# Reading a binder's grip on an arginine-rich thioesterase

One arginine stands out on this patch of the target. It sits in a β-strand two residues from an aspartate, so positive and negative charge lie almost side by side, and more arginines surround them. What should a binder place against such a surface? The target is YigI, a medium/long-chain acyl-CoA thioesterase from Pseudomonadota, an enzyme that cleaves fatty acyl groups from coenzyme A.

Target sequence: MSKPASLPLAFEPEFIAGLRQIFEEKIPFNHLLGLKITRLEPAAVAARIDMRPDLVGHFAYNRLHGGVISAGLDAMGGLAVMAAIGAKHMDEAPMDRLHRFAKLGTIDLRIDYLRPGIGSHFELRAEVLRLGSRVATTRMEFLGPQGELMSAGAAAYIVS

Starting binder, a 68-residue minibinder: DRYDEYFAGNPRAQQMYRDMVARDRAMVERFLAQRPDLSPDDREELFDALMEAAEERAKQVTDFYARQ

Predicted structure:
Amino acid sequence: MSKPASLPLAFEPEFIAGLRQIFEEKIPFNHLLGLKITRLEPAAVAARIDMRPDLVGHFAYNRLHGGVISAGLDAMGGLAVMAAIGAKHMDEAPMDRLHRFAKLGTIDLRIDYLRPGIGSHFELRAEVLRLGSRVATTRMEFLGPQGELMSAGAAAYIVS
Amino acid sequence: DRYDEYFAGNPRAQQMYRDMVARDRAMVERFLAQRPDLSPDDREELFDALMEAAEERAKQVTDFYARQ
């Protein structure tokens, strides 16, 4: 048995559909935020949020609530960990890999608010820094419509 | 420290980086002190993971402000 070195991993359609449904629909707060996955790869994930009046966090200015930014980036860190765990267990059936996410829980979230969240839509990105046996760490970015960095984050998750 | 030398040519940035890491270390230490359920090995793994993330975050934020 040979290990494919440096080959890009691709998720099968059933895993992608299942993870998308969990992330976008079955987690009610993610659905409320309007998070839609735009990239789902073993090494990196991305999503989009469209601006809506419900997300405004200022009485006078049309800008995102800081809580939307922190909640969105927390969700993205979790998604990045789910993708990394899924890639680690490609020998398992899609539903068995998806069930591994039941143990996932945020234990630390740090957010830096660098620019006001102004725009018609936003891109959120995340990647795993370290996938350990008990803890995974991530970094995340919240980007404006022209790719400008609006907020940055780092997080840690229990994975077992 | 992972990025201290990266900022050596810019004393202001280096100090900002150091301050961010020191604040995060203090918070990580307080967080772990509130988790008596963790084994010593789990504490060490979690401390290392959290400090690695803190240093990456501090570098990114310091780079952002150094470019302003």

The arginine is target Arg110 and its neighbor is target Asp112. In the starting model, binder Asp24 and Arg57 form salt bridges with them, Asp24 to Arg110 and Arg57 to Asp112. Most other contacts come from the binder's third helix.

Structures and binding outcomes here are all computed from models; no experiment has tested them. Each mutant is built from the current lead, at first the starting design, and replaces it only if predicted to bind better.

## F31Y

Is predicted binding lost with F31Y? No, it's preserved, and the lead stays as it was. Binder Phe31, on the second helix, only grazes target Ile107, and Tyr31 does the same. The added hydroxyl finds no partner, which probably explains why so little changes.

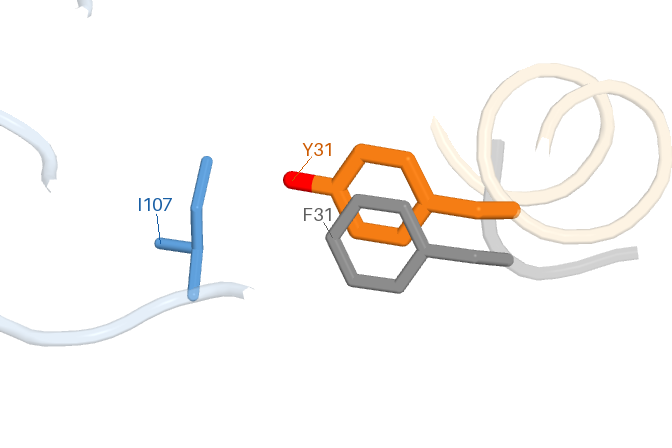
Close-up of F31Y beside target Ile107, with the old side chain gray, the new one orange and the target blue. Dashes in these pictures mark polar contacts in a single prediction; the description keeps to bonds found in a majority of the models.

## M27Q/D42Q

What is the net effect on predicted binding when the current lead is altered to give the M27Q/D42Q mutant? No net effect, so neither swap is kept. On the second helix, binder Met27 lies against target Arg110; Gln27 stays there and adds a hydrogen bond. On the third helix, Asp42 has a salt bridge with target Arg134, while Gln42 merely touches it. The gain and the loss may offset each other, but the pair can't show this.

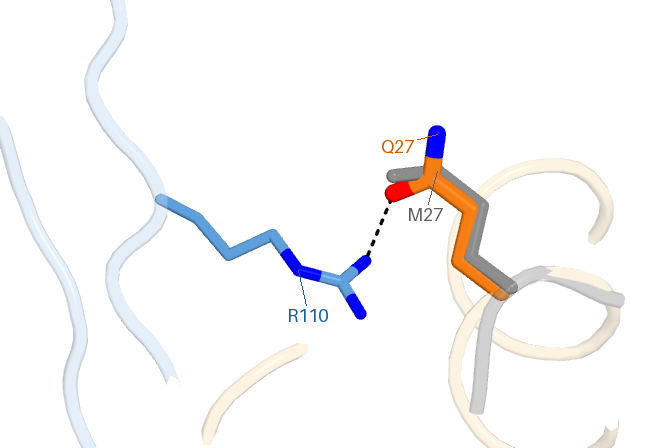
Close-up of M27Q with target Arg110.

## Q60M

Does the Q60M mutant represent an improvement in predicted binding to the target? Yes, an improvement, and it becomes the current lead. Binder Gln60, on the third helix, hydrogen-bonds to target Glu141. Met60 gives that up and rests on target Arg139 and Ala152 instead. A nonpolar side chain probably suits the alanine better than an amide does.

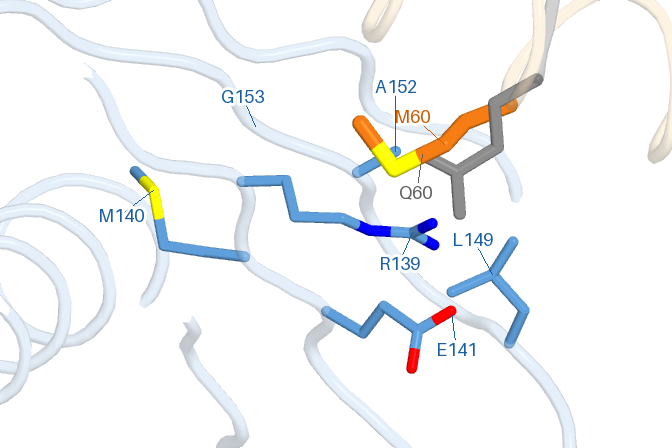
Close-up of Q60M with target Arg139, Glu141 and Ala152 among the residues drawn.

## E52D/A53V

Does E52D/A53V give this binder better predicted affinity for the target than the current lead has? Yes, better affinity, and both swaps are carried forward. On the third helix, Glu52 forms a salt bridge with target Arg130; the shorter Asp52 keeps it and adds a hydrogen bond to target Thr137. Ala53 touches Thr137, whereas Val53 reaches target Arg110 and the run Ala154, Ala155 and Ala156. The larger nonpolar side chain plausibly suits those alanines, but the two swaps are not separated. The gain comes even though binder Asp24 loses its salt bridge with Arg110.

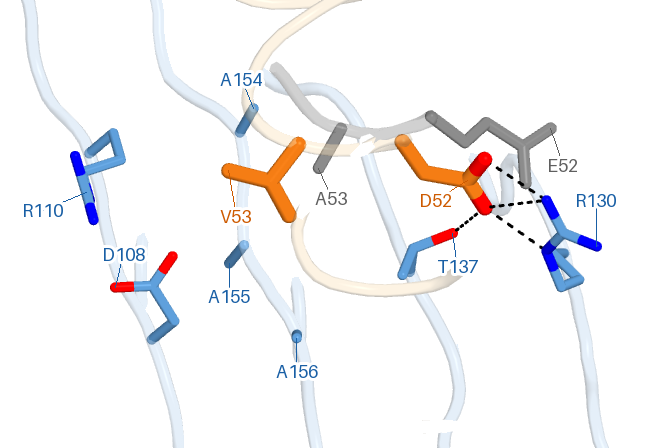
Close-up of E52D and A53V with target Arg110, Arg130, Thr137 and Ala154 to Ala156 among the residues drawn.

## E45D/L50A/M60L

Is predicted binding lost with E45D/L50A/M60L? Yes, it declines sharply, and the lead stands. All three positions are on the third helix. In the lead, Glu45 hydrogen-bonds around target Ser133 to Val135, Leu50 lies against target Asp108, and Met60 covers target Arg139, Ala152 and Gly153. The mutant has no docked arrangement the model trusts, so there are no new contacts to read and no single swap to blame.

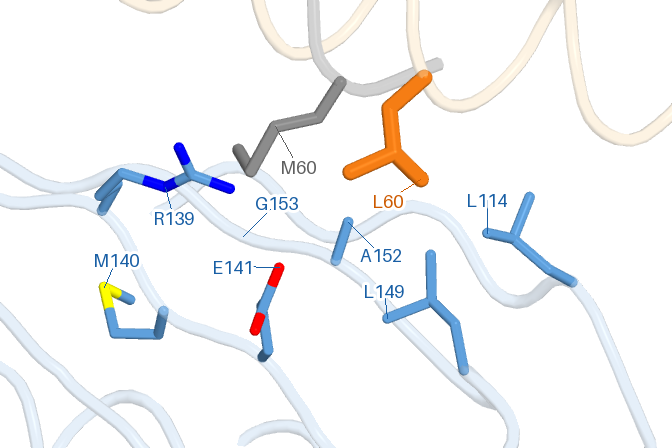
Close-up of M60L with target Arg139, Ala152 and Gly153 among the residues drawn.

## M60R

What is the net effect on predicted binding when the current lead is altered to give the M60R mutant? A large net loss, so Met60 stays. Arg60 gains a salt bridge with target Glu141 but loses contact with target Gly153 and brings a second positive charge up to target Arg139. That repulsion is a likely cost, one the new salt bridge does not seem to repay.

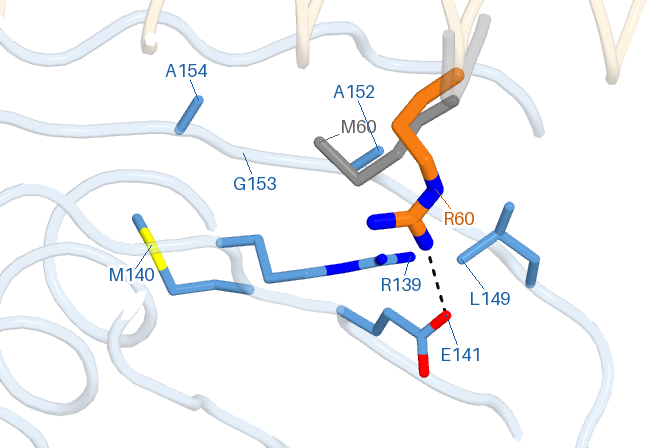
Close-up of M60R with target Arg139, Glu141, Ala152 and Gly153 among the residues drawn.

## D52Y

Does the D52Y mutant represent an improvement in predicted binding to the target? No, a regression, and Asp52 is retained. Tyr52 lies against target Leu129, Arg130 and Thr137, but the salt bridge with Arg130 and the hydrogen bond to Thr137 are both gone. The broad ring probably doesn't make up for those polar contacts.

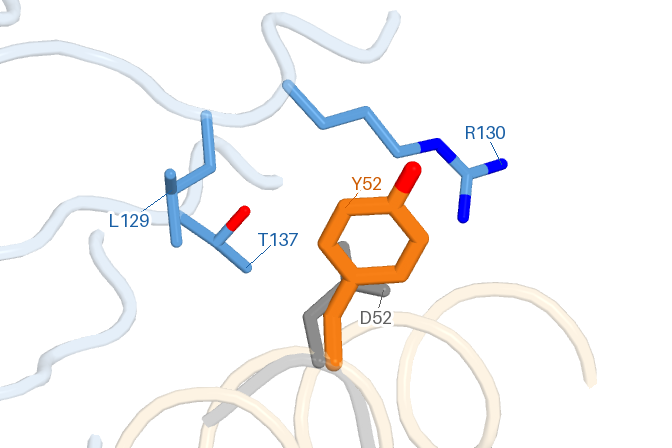
Close-up of D52Y with target Leu129, Arg130 and Thr137.

## D52Q

Does D52Q give this binder better predicted affinity for the target than the current lead has? No, about equal affinity, and the lead is unchanged. Gln52 has no charge to pair with target Arg130, yet it keeps the hydrogen bond to target Thr137 and touches target Leu129. Keeping that hydrogen bond may be why this swap is tolerated.

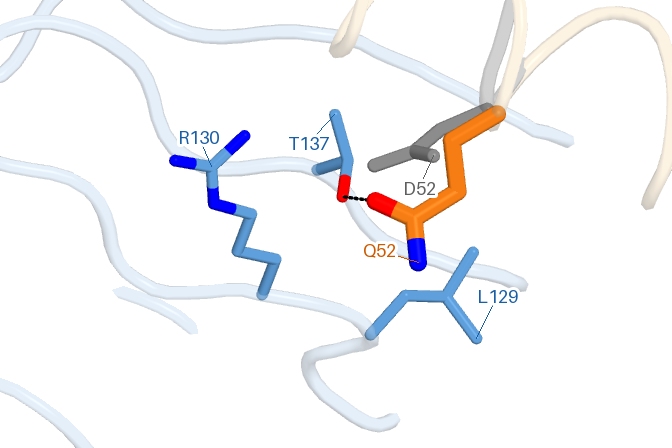
Close-up of D52Q with target Leu129, Arg130 and Thr137.

## L46W/M60H

Is predicted binding lost with L46W/M60H? Yes, it falls a long way, and neither swap is kept. On the third helix, Leu46 only skims target Ile107, while Trp46 presses on both Ile107 and target Val135. His60 keeps Met60's contact with target Ala152 but loses those with Arg139 and Gly153. Weaker cover at position 60 may contribute, though the bulky Trp46 could matter as much.

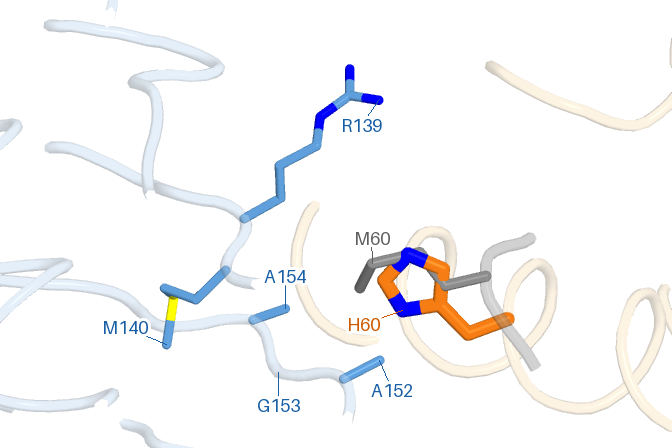
Close-up of M60H with target Arg139, Ala152 and Gly153 among the residues drawn.

## D42L/L50F/E56K

What is the net effect on predicted binding when the current lead is altered to give the D42L/L50F/E56K mutant? A large net loss, and the lead remains. All three sites are on the third helix. In the lead, Asp42 and Glu56 form salt bridges with target Arg134 and Arg139, and Leu50 lies against target Asp108. The model finds no trustworthy pose for the mutant. Two acids facing arginines are lost at once, a plausible cause, but the swaps can't be told apart.

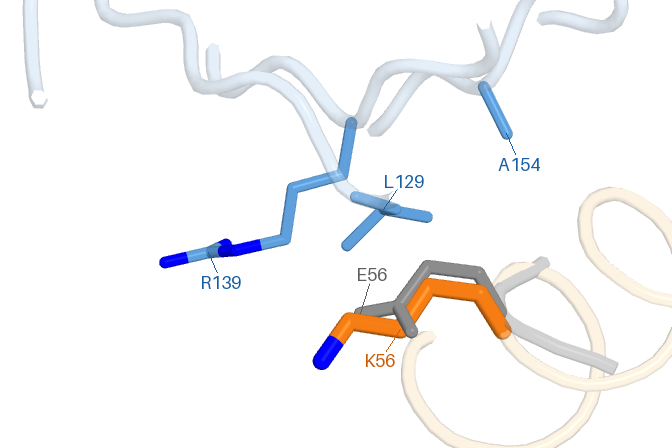
Close-up of E56K with target Leu129, Arg139 and Ala154.

## Q14L/M27E/F31Y

Does the Q14L/M27E/F31Y mutant represent an improvement in predicted binding to the target? Yes, an improvement, and all three swaps enter the current lead. They sit on the second helix, where none of the old side chains has a steady target contact in this lead. Leu14 and Tyr31 still have none, but Glu27 forms a salt bridge with target Arg110. Opposite charges make that the likeliest source of the gain, though no mutant tests it alone.

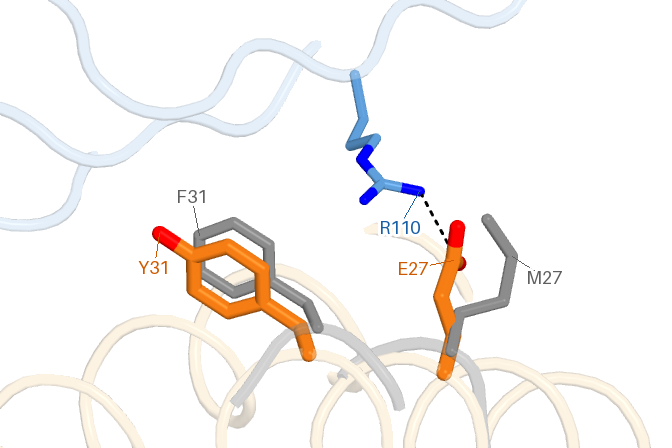
Close-up of M27E and F31Y with target Arg110.

## E56K

Does E56K give this binder better predicted affinity for the target than the current lead has? No, far poorer affinity, so Glu56 stays. Glu56 lies against target Leu129 and Arg139 and forms a salt bridge with the arginine. With Lys56, the model no longer settles on a credible pose. Placing a positive charge where a negative one met Arg139 is the probable fault.

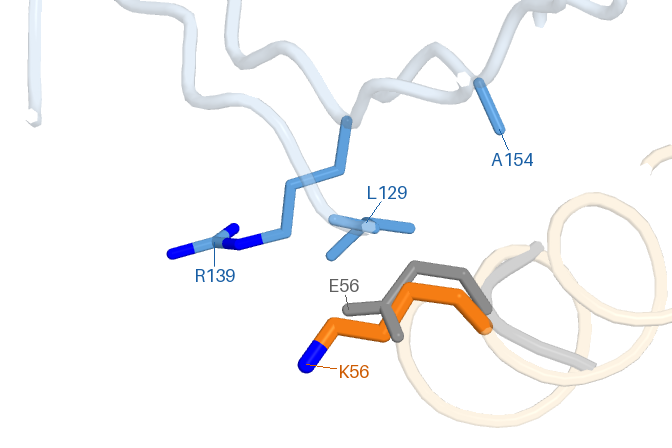
Close-up of E56K with target Leu129, Arg139 and Ala154.

## R2N/D42E/V53A

Is predicted binding lost with R2N/D42E/V53A? Yes, heavily, and the lead is kept. In an N-terminal loop, Arg2 sits near the like charge of target Arg130; Asn2 has no steady contact. On the third helix, Glu42 touches target Arg134 without Asp42's salt bridge, and Ala53 reaches only target Thr137, not Arg110 or the alanines. The lost nonpolar cover at position 53 may matter, but the three swaps are not separated.

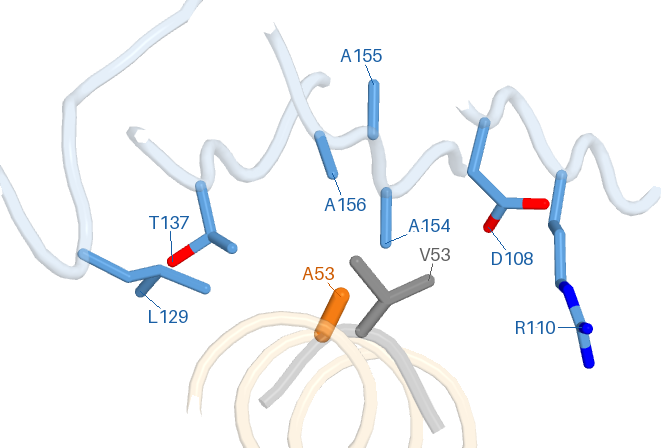
Close-up of V53A with target Arg110, Thr137 and Ala154 to Ala156 among the residues drawn.

## M60Q

What is the net effect on predicted binding when the current lead is altered to give the M60Q mutant? A net loss, and Met60 remains. The Gln60 side chain hydrogen-bonds to the backbone of target Met140 and Gly153 and still touches target Ala152, but contact with Arg139 goes. Here again, the nonpolar side chain seems to suit the spot better than the polar one.

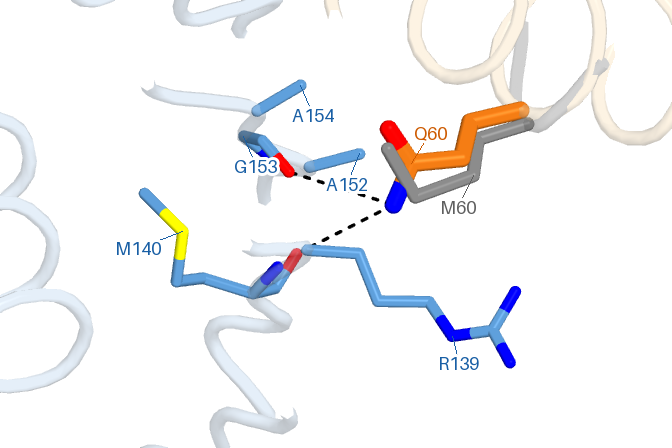
Close-up of M60Q with target Arg139, Met140, Ala152 and Gly153 among the residues drawn.

## E56W

Does the E56W mutant represent an improvement in predicted binding to the target? No, a severe regression, and Glu56 is kept. Trp56 lies on target Arg139 and Ala154, but it has no charge to pair with the arginine. Nearby, Met60 loses its contacts with Arg139 and Gly153. The missing negative charge is the likely reason.

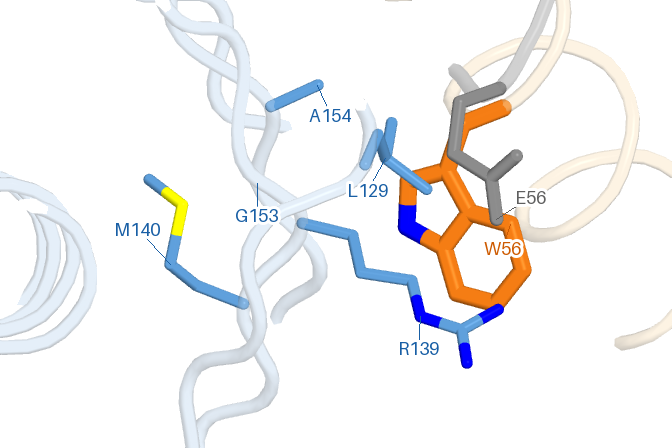
Close-up of E56W with target Leu129, Arg139 and Ala154 among the residues drawn.

## A49M

Does A49M give this binder better predicted affinity for the target than the current lead has? No, far poorer affinity, so the alanine stays. On the third helix, Ala49 touches only target Val135, while Met49 spreads over Arg130, Val135, Ala136 and Thr137. Glu45 loses its hydrogen bonds to target Ser133 and Arg134. More contact accompanies a worse result, so the longer side chain may simply be too big here; the contacts don't settle it.

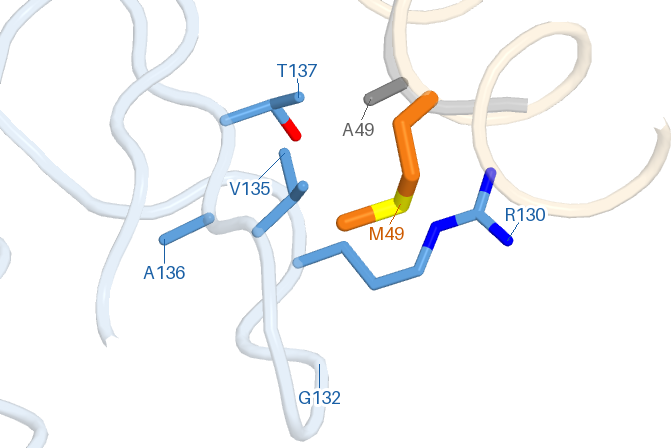
Close-up of A49M with target Arg130, Val135, Ala136 and Thr137 among the residues drawn.

## E45L

Is predicted binding lost with E45L? No, it's gained, and the swap joins the lead. Glu45, on the third helix, has hydrogen bonds along target Ser133, Arg134 and Val135. Leu45 gives them all up but still rests on Arg134 and Val135. A nonpolar side chain probably suits the valine better than a charged one.

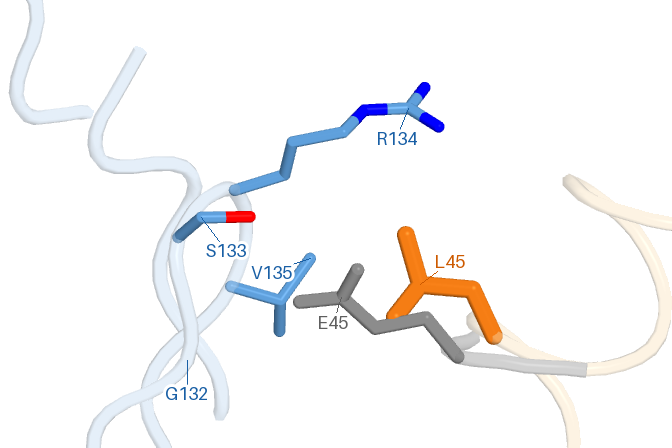
Close-up of E45L with target Ser133, Arg134 and Val135 among the residues drawn.

## The design that emerges

The last lead is the overall best, predicted to bind far better than the starting design, with a confidently modeled interface. It carries Q14L, M27E, F31Y, E45L, E52D, A53V and Q60M.

Final binder: DRYDEYFAGNPRALQMYRDMVARDRAEVERYLAQRPDLSPDDRELLFDALMDVAEERAKMVTDFYARQ

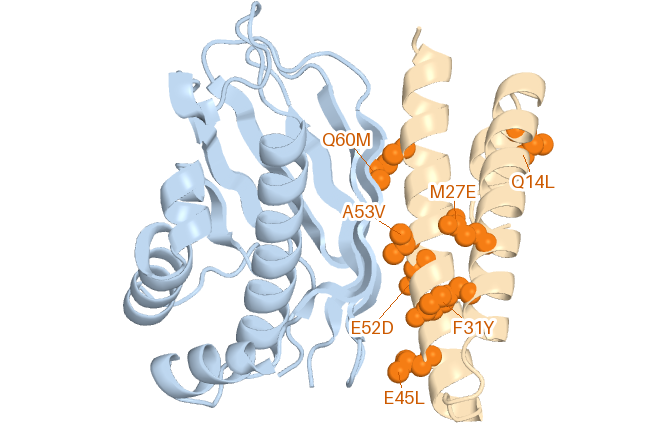
The whole final complex, with the target pale blue, the binder pale orange and the side chains that differ from the start shown as orange spheres.

## What does this target want from a binder?

The predictions favor a third helix that sets acids against arginines and nonpolar side chains against the alanines and valine.

Position 56 is the clearest case for an acid: Glu56 meets target Arg139, and both Lys and Trp are predicted to be far worse. At position 52, Asp and Gln rank about equally and Tyr ranks worse, so a polar side chain that can hydrogen-bond to Thr137 looks best. Glu27 probably helps by pairing with Arg110, and Asp42 pairs with Arg134, but both were changed only alongside other residues.

Position 60 wants Met. Gln is worse and Arg far worse; Leu and His appear only in failing combinations. Leu is favored over Glu at position 45, beside Val135. Val53 seems to suit Ala154 to Ala156, though it was never tested alone. Position 49 should stay small.

Arg57, which pairs with Asp112, and Phe64, which lies against Leu114 and Arg115, were never varied, so their importance is presumed.

What should be avoided? Chiefly, new positive charge near Arg139, and bulk added just to gain contact: Met49, Tyr52 and Trp56 all touch the target, and all are predicted to weaken binding.